User: How does this antibody Fv sit on its target, a DUF4325 domain-containing protein from the Patescibacteria group?

Target: MTIQISKYGSLLVSRPAGHDAYLSAKAYLLNDSLDKIELDFSGVEVMTPSWLDEFLTPLKKEYGNKVELKFIENPTVQASLATISASEGK

Starting design: VH: QVQLQQWGAGLLKPSETLSLTCAVYGGLVSSFDWSWIRQPPGKGLEWIGEIDAGGSTNYNPSLKSRVTMSVDTSKNQFSLKVSSVTAADTAVYFCARQRSILGAIDVWGKGTTVTVSS VL: QSVLTQPPSASGTPGQRVSISCSGSSSEKPSDNVWWYQQLPGTAPKLLIFLLQNHPSGVPDRFSGSKSGTSASLAISGLRSEDEADYYCAARDSSLRVNVFGTGTKVTVL

Predicted starting complex, target first:
Amino acid sequence: MTIQISKYGSLLVSRPAGHDAYLSAKAYLLNDSLDKIELDFSGVEVMTPSWLDEFLTPLKKEYGNKVELKFIENPTVQASLATISASEGK
Amino acid sequence: QVQLQQWGAGLLKPSETLSLTCAVYGGLVSSFDWSWIRQPPGKGLEWIGEIDAGGSTNYNPSLKSRVTMSVDTSKNQFSLKVSSVTAADTAVYFCARQRSILGAIDVWGKGTTVTVSS
Amino acid sequence: QSVLTQPPSASGTPGQRVSISCSGSSSEKPSDNVWWYQQLPGTAPKLLIFLLQNHPSGVPDRFSGSKSGTSASLAISGLRSEDEADYYCAARDSSLRVNVFGTGTKVTVL
């Protein structure tokens, strides 16, 4: 299944908004039988590490290597990914 | 920081099963993804597969039918098995830590030389 | 099967800049999640660059990554004799959910 991240907005900046997006995805899109989850970052204008940490970190904890990232060329998406990746295991 | 120590039988006959183990020091096996990579003599790197903290695996399609990876959280170890080996499986085998968010392989074991007799 | 193609060799004299390309197969657009590895003779690979242009702690700034279209590049500025090694790019094939290493480039310091 593919989740279009920009459906949650083009300005993805606050921790509460990231948490709400994760709860929405979990309630309406995600289930235990999913084989693959693709996150499509096309259309995102601005992202912060706070928003991404509330969405991606719990998703990775639940689904592991079933989660794939696509279209991550936006500079703020890349900076956010680098930031939360650097904090893994802390 | 995180250090990896790997071991296993280095000399095999064709049709045997390759079995390698990697121990994790300075961290928990449950905190990251783990991978195996091999390098035939004088050749490039070939990714074999990955295993996440929950035990879910993805394998290189060219090897998938013969490869099994596992995690032992009680021993803080992960392992690789390759069945039905041939001379083409002769290589240095590396265990490695893989970052779960970006998939980057950032800590490597020193390698285990495996030779399959012809 | 996905293939990341690199030139088999590159060379330079001390102080020069050397560039190594990495291009993906036509079956999938290369991701911006490109890694670069240095393998010194007789050793395990070491991560130099992740997420296209980011450095792990301890990697000198003279190693830099960039992207142009579907191709990525590693540049080594101020080339030193200790840079003589094999260099590999790597990327994720998200369709197959596998990592792919490039074909490798041997850098020689003349």
């Amino acid at each position: 299944m593919t989740i279009q991240i920009s459906k949650y907005g083009s300005l993805l900046v606050s921790r509460p908004a990231g948490h709400d997006a994760y709860l929405s995805a979990k309630a309406y899109l995600l289930n235990d039988s999913l084989d693959k989850i693709e996150l499509d970052f096309s259309g995102v204008e601005v992202m912060t590490p706070s928003w991404l940490d509330e969405f991606l970190t719990p998703l990775k904890k639940e689904y592991g290597n079933k989660v794939e990232l696509k279209f991550i060329e936006n500079p703020t998406v890349q900076a956010s990914l680098a930031t939360i990746s650097a904090s893994e295991g802390k | 920081q995180v250090q990896l120590q790997q071991w296993g039988a280095g000399l095999l006959k064709p049709s045997e099963t390759l079995s390698l183990t990697c121990a994790v020091y300075g961290g928990l096996v449950s905190s990251f993804d783990w991978s195996w990579i091999r390098q035939p003599p004088g050749k490039g790197l070939e990714w074999i597969g990955e295993i996440d903290a929950g035990g879910s695996t993805n394998y290189n399609p060219s090897l998938k039918s013969r490869v099994t990876m596992s995690v032992d959280t009680s021993k803080n170890q992960f392992s690789l098995k390759v069945s039905s080996v041939t001379a083409a499986d002769t290589a240095v085998y590396f265990c490695a830590r893989q970052r779960s968010i970006l998939g980057a392989i950032d800590v490597w074991g020193k390698g285990t030389t495996v030779t399959v007799s012809s | 099967q996905s293939v990341l193609t690199q030139p088999p060799s590159a060379s330079g004299t001390p102080g020069q800049r050397v560039s190594i390309s990495c291009s993906g197969s036509s079956s999938e657009k290369p991701s911006d999640n490109v890694w670069w590895y240095q393998q010194l003779p007789g050793t395990a690979p070491k991560l130099l660059i992740f997420l296209l242009q980011n450095h792990p702690s301890g990697v000198p700034d003279r190693f830099s990554g960039s992207k142009s279209g579907t191709s990525a590049s590693l540049a080594i500025s101020g080339l030193r004799s200790e840079d003589e090694a094999d260099y590999y790019c790597a990327a994720r094939d998200s369709s197959l959910r596998v990592n792919v290493f490039g074909t490798g480039t041997k850098v020689t310091v003349l």

Expert: The structures and outcomes here all come from computation rather than measurement. Numbering runs sequentially along each chain, and I label binder residues heavy or light.

In CDR-H3, heavy Ile101 and Leu102 rest against the target's helices, around Leu56, Leu81 and Ile84, while heavy Arg99 and Ser100 engage target Glu88. CDR-H2 gathers around target Asn65. CDR-L3 meets the charged target residues Asp35, Lys36 and Glu68, and light Leu51 covers target Gln78 and Ala82.

User: Heavy Asp52 lies against target Asn65 and hydrogen-bonds to its backbone. Does heavy Asp52Gln improve the fit?

Expert: No, predicted binding worsens, so the starting design remains the incumbent. The glutamine finds no steady contact, and heavy Ser56 loses its bonds to target Asn65, although heavy Glu50 gains one. The shorter aspartate probably fits this network better.

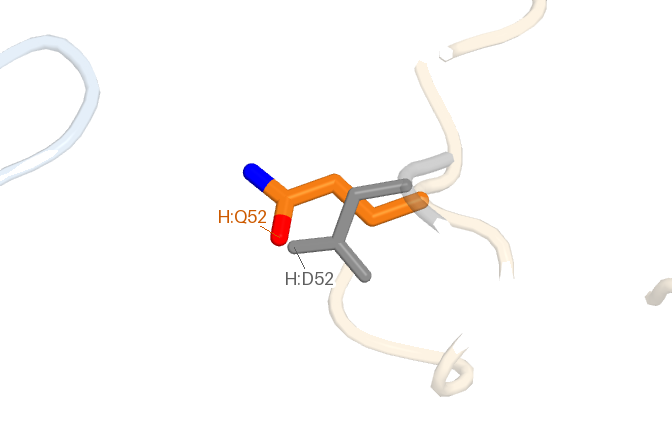
Heavy Asp52Gln is overlaid on the new pose, old side chain gray and new orange, with no target residues (blue in other close-ups) near enough to draw. Each close-up shows one of several predicted models, with close polar atoms joined by dashes; a bond that most other predictions lack is treated as absent in the text.

User: Heavy Arg99 forms a salt bridge with target Glu88 and bonds to the Ser85 backbone, while light Pro30 has no steady contact. What happens with heavy Arg99Lys plus light Pro30Glu?

Expert: Predicted binding increases, and both replacements carry forward. The lysine lacks the salt bridge but bonds to the backbones of both target Ser85 and Glu88. Light Glu30 pairs with target Lys70, and light Phe50 settles against target Ala82. This variant alone cannot divide the credit.

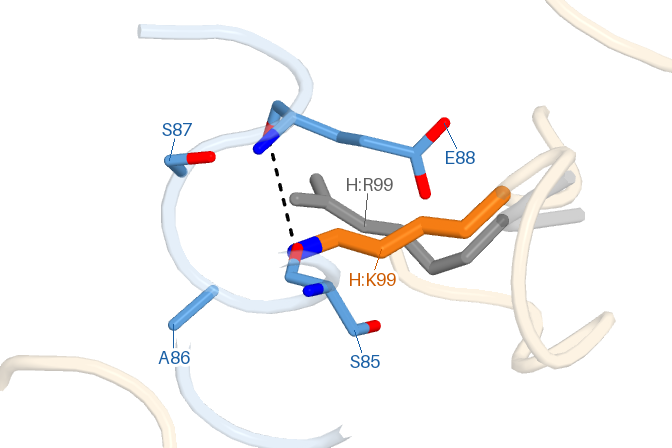
Heavy Arg99Lys is shown beside target Ser85 through Glu88.

User: Heavy Phe32 rests on target Glu88 and Gly89, and light Asp32 on target Ile72 and Glu73. Is heavy Phe32Asn with light Asp32Trp at least as good as the incumbent?

Expert: Yes, it roughly matches it in the prediction, but is not adopted. Both new side chains only graze the target. Removing a negative charge near target Glu73 may offset the lost packing.

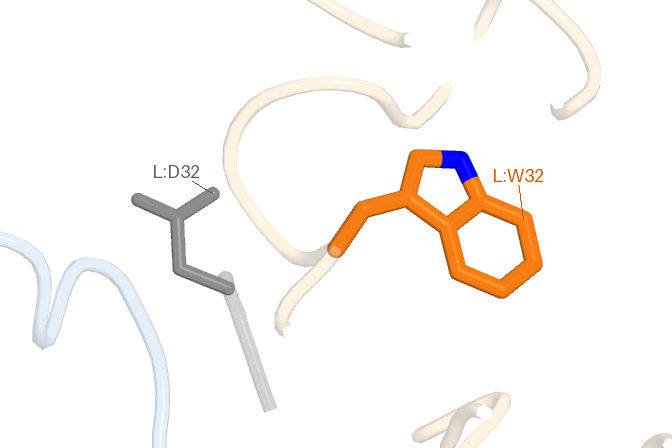
Light Asp32Trp is overlaid on the new pose, with no target residue near enough to draw.

User: Heavy Ile101 nestles against target Leu56, Lys60 and Ile84. Is binding worse or better with heavy Ile101Lys?

Expert: Worse, as modelled. The lysine contacts target Leu56, Thr57 and Ile84, but the backbone hydrogen bond to Glu88 is gone. A charge is probably costly in this largely hydrophobic patch.

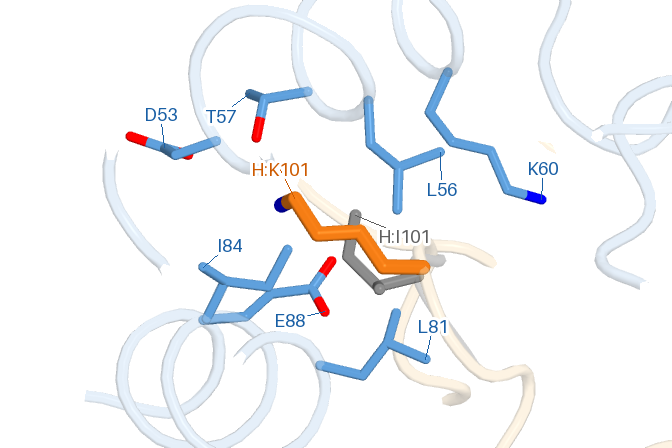
Heavy Ile101Lys is shown among target residues including Leu56, Thr57, Lys60 and Ile84.

User: Heavy Ser100 bonds through its backbone to target Lys60 and Glu88, and through its hydroxyl to Glu88. Does heavy Ser100Lys improve complementarity?

Expert: Yes, predicted binding improves, and this variant becomes the incumbent. The backbone bonds persist and the side-chain bond disappears, so the contacts do not explain the gain. Longer-range attraction to target Glu88 is one possibility.

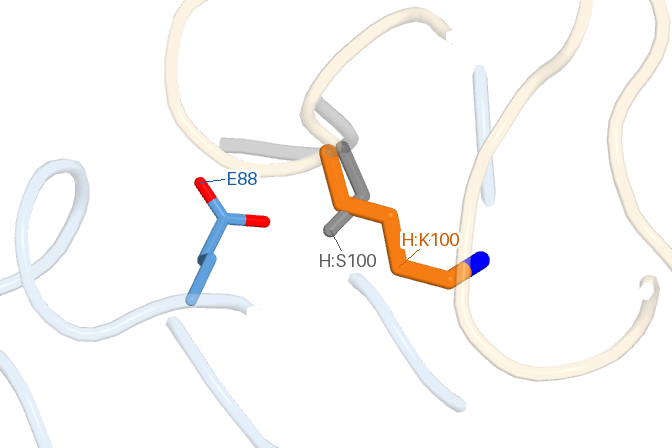
Heavy Ser100Lys is shown beside target Glu88.

User: Heavy Lys99 now leans on target Glu88 and bonds to the Ser85 backbone. What does the reversal, heavy Lys99Arg, do?

Expert: Computed binding decreases sharply, so lysine stays. Arginine adds a salt bridge and a backbone bond to target Glu88, which leaves the drop unexplained. This single replacement does suggest that lysine contributes to the earlier paired gain, though the neighbouring residue now differs.

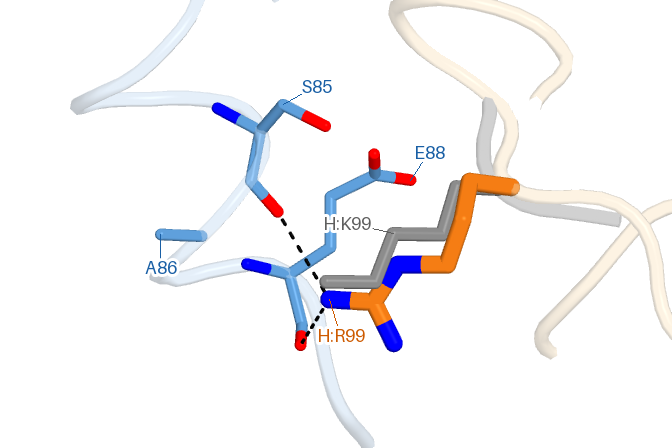
Heavy Lys99Arg is shown with target Ser85, Ala86 and Glu88.

User: Heavy Ile101 currently touches target Leu56, Ile84, Ser85 and Glu88. Does heavy Ile101Phe at least equal the incumbent?

Expert: No, it is predicted to fall short. The ring reaches target Thr57 and Lys60 but gives up Ser85. Since lysine also loses here, the site seems to prefer isoleucine's compact, branched shape as well as its hydrophobicity.

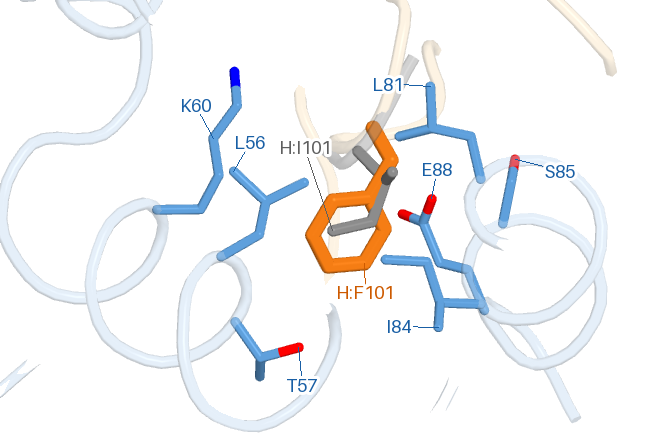
Heavy Ile101Phe is shown among target residues including Leu56, Thr57, Lys60 and Ile84.

User: Light Arg92 makes a salt bridge with target Glu68. Is binding worse or better with light Arg92His?

Expert: Neither; predicted binding is about the same, and arginine stays. Histidine lies against target Glu68 and hydrogen-bonds to it, which apparently substitutes for the charge pair.

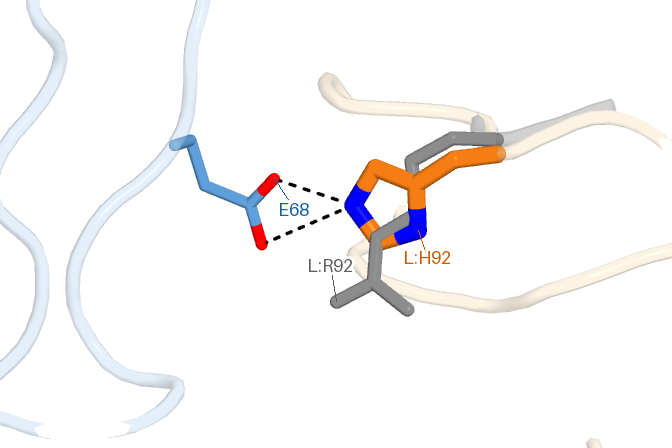
Light Arg92His is shown beside target Glu68.

User: Heavy Asn58 hydrogen-bonds to the backbone of target Asn65. Does heavy Asn58Ser make a better interface?

Expert: No, modelled binding is essentially unchanged, and the incumbent stands. Serine hardly reaches target Asn65. Light Arg97 picks up bonds to that residue while losing its salt bridge to target Asp35, so the changes may cancel.

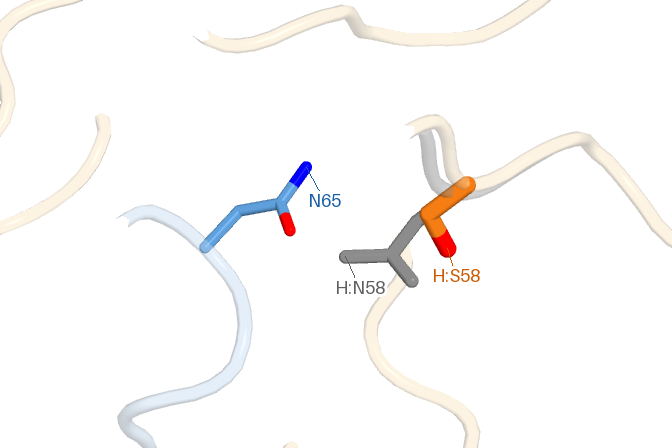
Heavy Asn58Ser is shown beside target Asn65.

User: Returning to light Arg92 and its salt bridge with target Glu68, what happens with light Arg92Asn?

Expert: Predicted binding decreases. The asparagine touches target Asn65 instead, the pose shifts, and heavy Asp52 and Ser56 lose bonds to that residue. Together with the histidine variant, this suggests that reaching target Glu68 matters more than carrying a full charge.

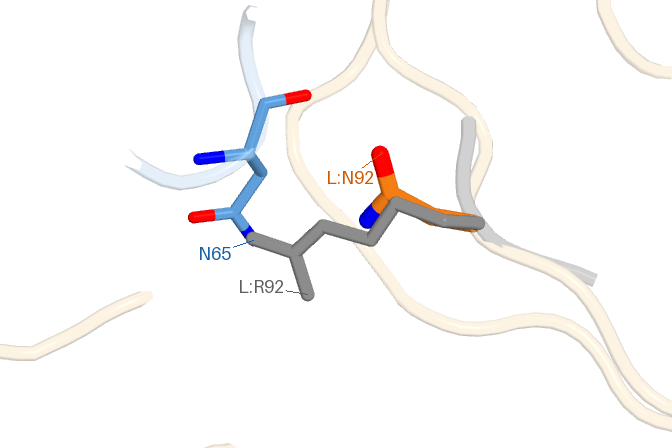
Light Arg92Asn is shown near target Asn65, with the old binder laid onto the new pose.

User: Heavy Ser56 hydrogen-bonds to target Asn65, and heavy Ala104 has no lasting contact. Does heavy Ser56Arg with heavy Ala104Tyr clear the bar set by the incumbent?

Expert: Yes, it is predicted to surpass it, and both replacements are kept. The arginine retains a backbone bond to target Asn65, adds one to the backbone of Glu62, and lies along Tyr63 and Lys66 despite the latter's like charge. The tyrosine hydrogen-bonds to target Ser85. The broader interface probably helps, but either replacement could be responsible.

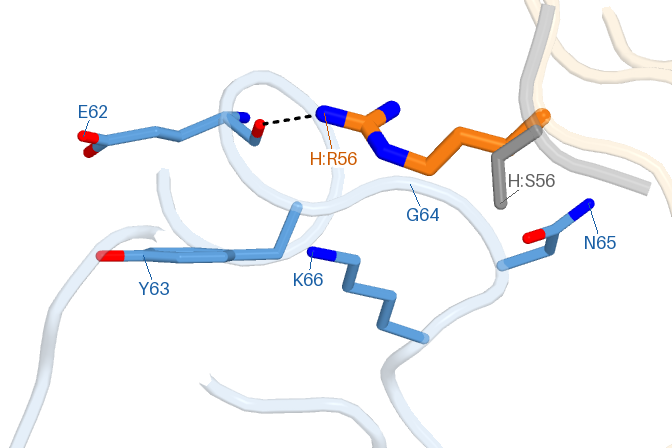
Heavy Ser56Arg is shown along target Glu62 through Lys66.

User: Heavy Leu102 sits on target Leu81 and Ser85. Light Arg97 pairs with target Asp35 and lies across Lys36 and Glu68. Is heavy Leu102Asp with light Arg97Ser worse or better?

Expert: Far worse in the prediction. The aspartate bonds to target Ser85 but abandons Leu81 and brings negative charge near Glu88. The serine bonds to target Glu68 but loses Asp35 and Lys36. Lost packing and poorer charge matching could both contribute.

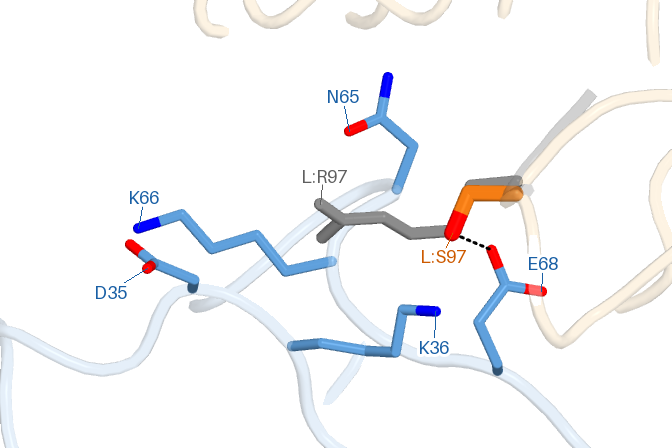
Light Arg97Ser is shown with target Asp35, Lys36, Asn65, Lys66 and Glu68.

User: Light Phe50, a framework residue, rests on target Ala82. Does light Phe50Asn improve complementarity?

Expert: No, predicted binding worsens greatly. Asparagine makes no steady contact, and neighbouring light Leu51 loses target Gln78 and Leu81. The ring probably both covers the helix and braces its neighbour.

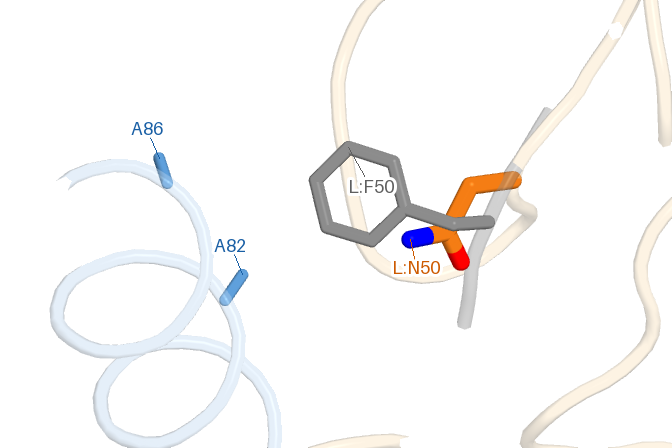
Light Phe50Asn is shown with target Ala82 and Ala86.

User: With light Phe50 on target Ala82, and light Leu51 on target Gln78, Leu81 and Ala82, what follows from light Phe50Tyr plus light Leu51Ser?

Expert: Binding is expected to decrease. Tyrosine keeps target Ala82 and adds Ala86, but serine only brushes the helix. Losing the leucine's packing is a plausible cause, though neither replacement is tried alone.

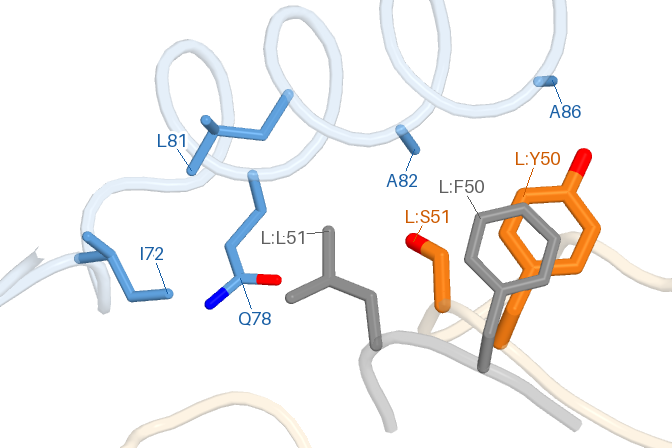
Light Leu51Ser and Phe50Tyr are shown with target Ile72, Gln78, Leu81, Ala82 and Ala86.

User: Heavy Glu50 scarcely reaches target Asn65, while light Arg97 spans target Asp35, Lys36 and Glu68. Does heavy Glu50His with light Arg97Lys hold level with the incumbent?

Expert: No, its computed binding falls short. Histidine gains a hydrogen bond to target Asn65, and lysine keeps the salt bridge to target Asp35 but loses Glu68. Arginine's wider reach may matter, or histidine may carry a cost of its own.

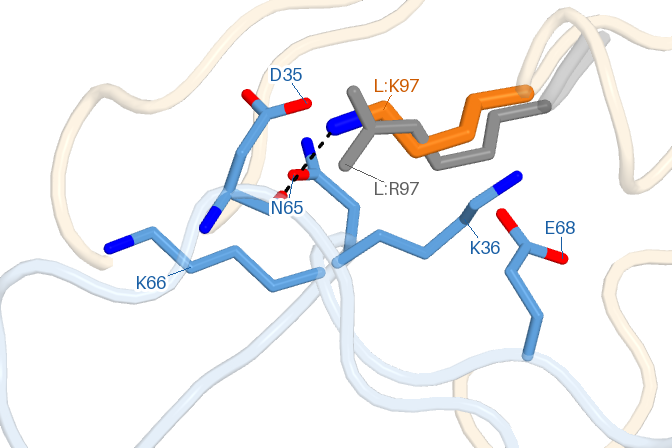
Light Arg97Lys is shown with target Asp35, Lys36, Asn65, Lys66 and Glu68.

User: Heavy Lys99 bonds to the backbones of target Ser85 and Glu88. Is binding worse or better with heavy Lys99His?

Expert: Much worse, as predicted. Histidine engages only target Ser85. Heavy Lys100 loses its backbone bond to target Glu88, and heavy Ile101 comes away from target Ile84 and Ser85. Since arginine also fares badly, a slim, flexible lysine may be what seats this loop best.

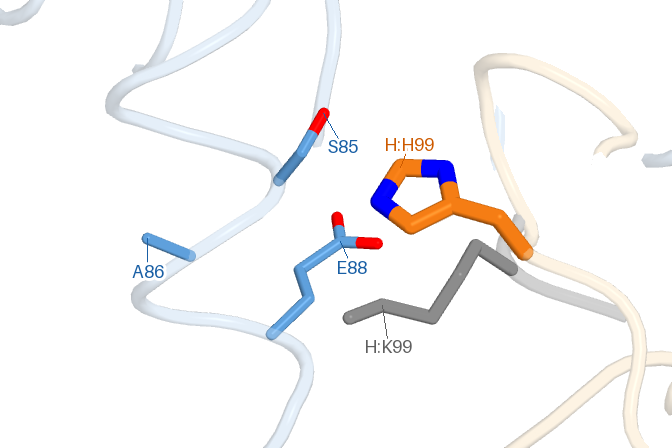
Heavy Lys99His is shown with target Ser85, Ala86 and Glu88.

User: Which design comes out best overall?

Expert: The one carrying heavy Ser56Arg, Arg99Lys, Ser100Lys and Ala104Tyr, plus light Pro30Glu. It is predicted to bind far better than the start, and its interface is modelled with confidence. Light Glu30 no longer shows its salt bridge there, so its contribution is uncertain.

Final design: VH: QVQLQQWGAGLLKPSETLSLTCAVYGGLVSSFDWSWIRQPPGKGLEWIGEIDAGGRTNYNPSLKSRVTMSVDTSKNQFSLKVSSVTAADTAVYFCARQKKILGYIDVWGKGTTVTVSS VL: QSVLTQPPSASGTPGQRVSISCSGSSSEKESDNVWWYQQLPGTAPKLLIFLLQNHPSGVPDRFSGSKSGTSASLAISGLRSEDEADYYCAARDSSLRVNVFGTGTKVTVL

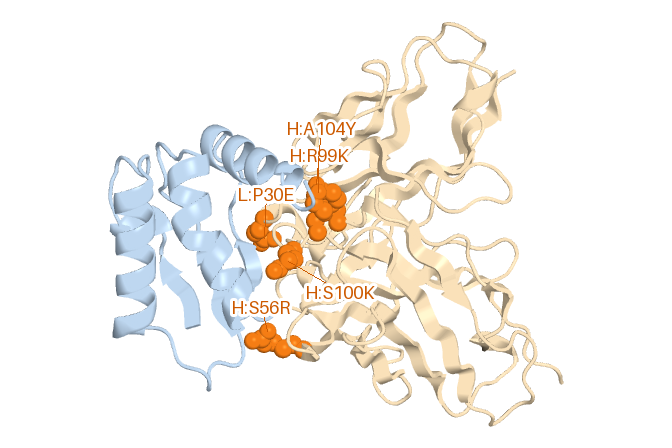
The final complex shows the target in pale blue and the binder in pale orange, with side chains that differ from the start as orange spheres.

User: What does this target want from a binder?

Expert: The predictions favor hydrophobic cover for its helices: isoleucine at heavy 101, an aromatic ring at light 50 and, judging from paired replacements, leucines at heavy 102 and light 51. Near target Glu88 they favor lysines at heavy 99 and 100. Around target Asn65 they favor a short aspartate at heavy 52, with arginine at heavy 56 supported jointly with tyrosine at heavy 104, beside target Ser85. The target's acidic Glu68 and Asp35 appear best served by arginine or histidine at light 92 and, less certainly, arginine at light 97.

They weigh against putting charged or small polar residues on the hydrophobic patches, enlarging heavy 101 to phenylalanine, or losing light 92's contact with target Glu68. Arginine and histidine at heavy 99 are both strongly disfavored, even though arginine adds a salt bridge.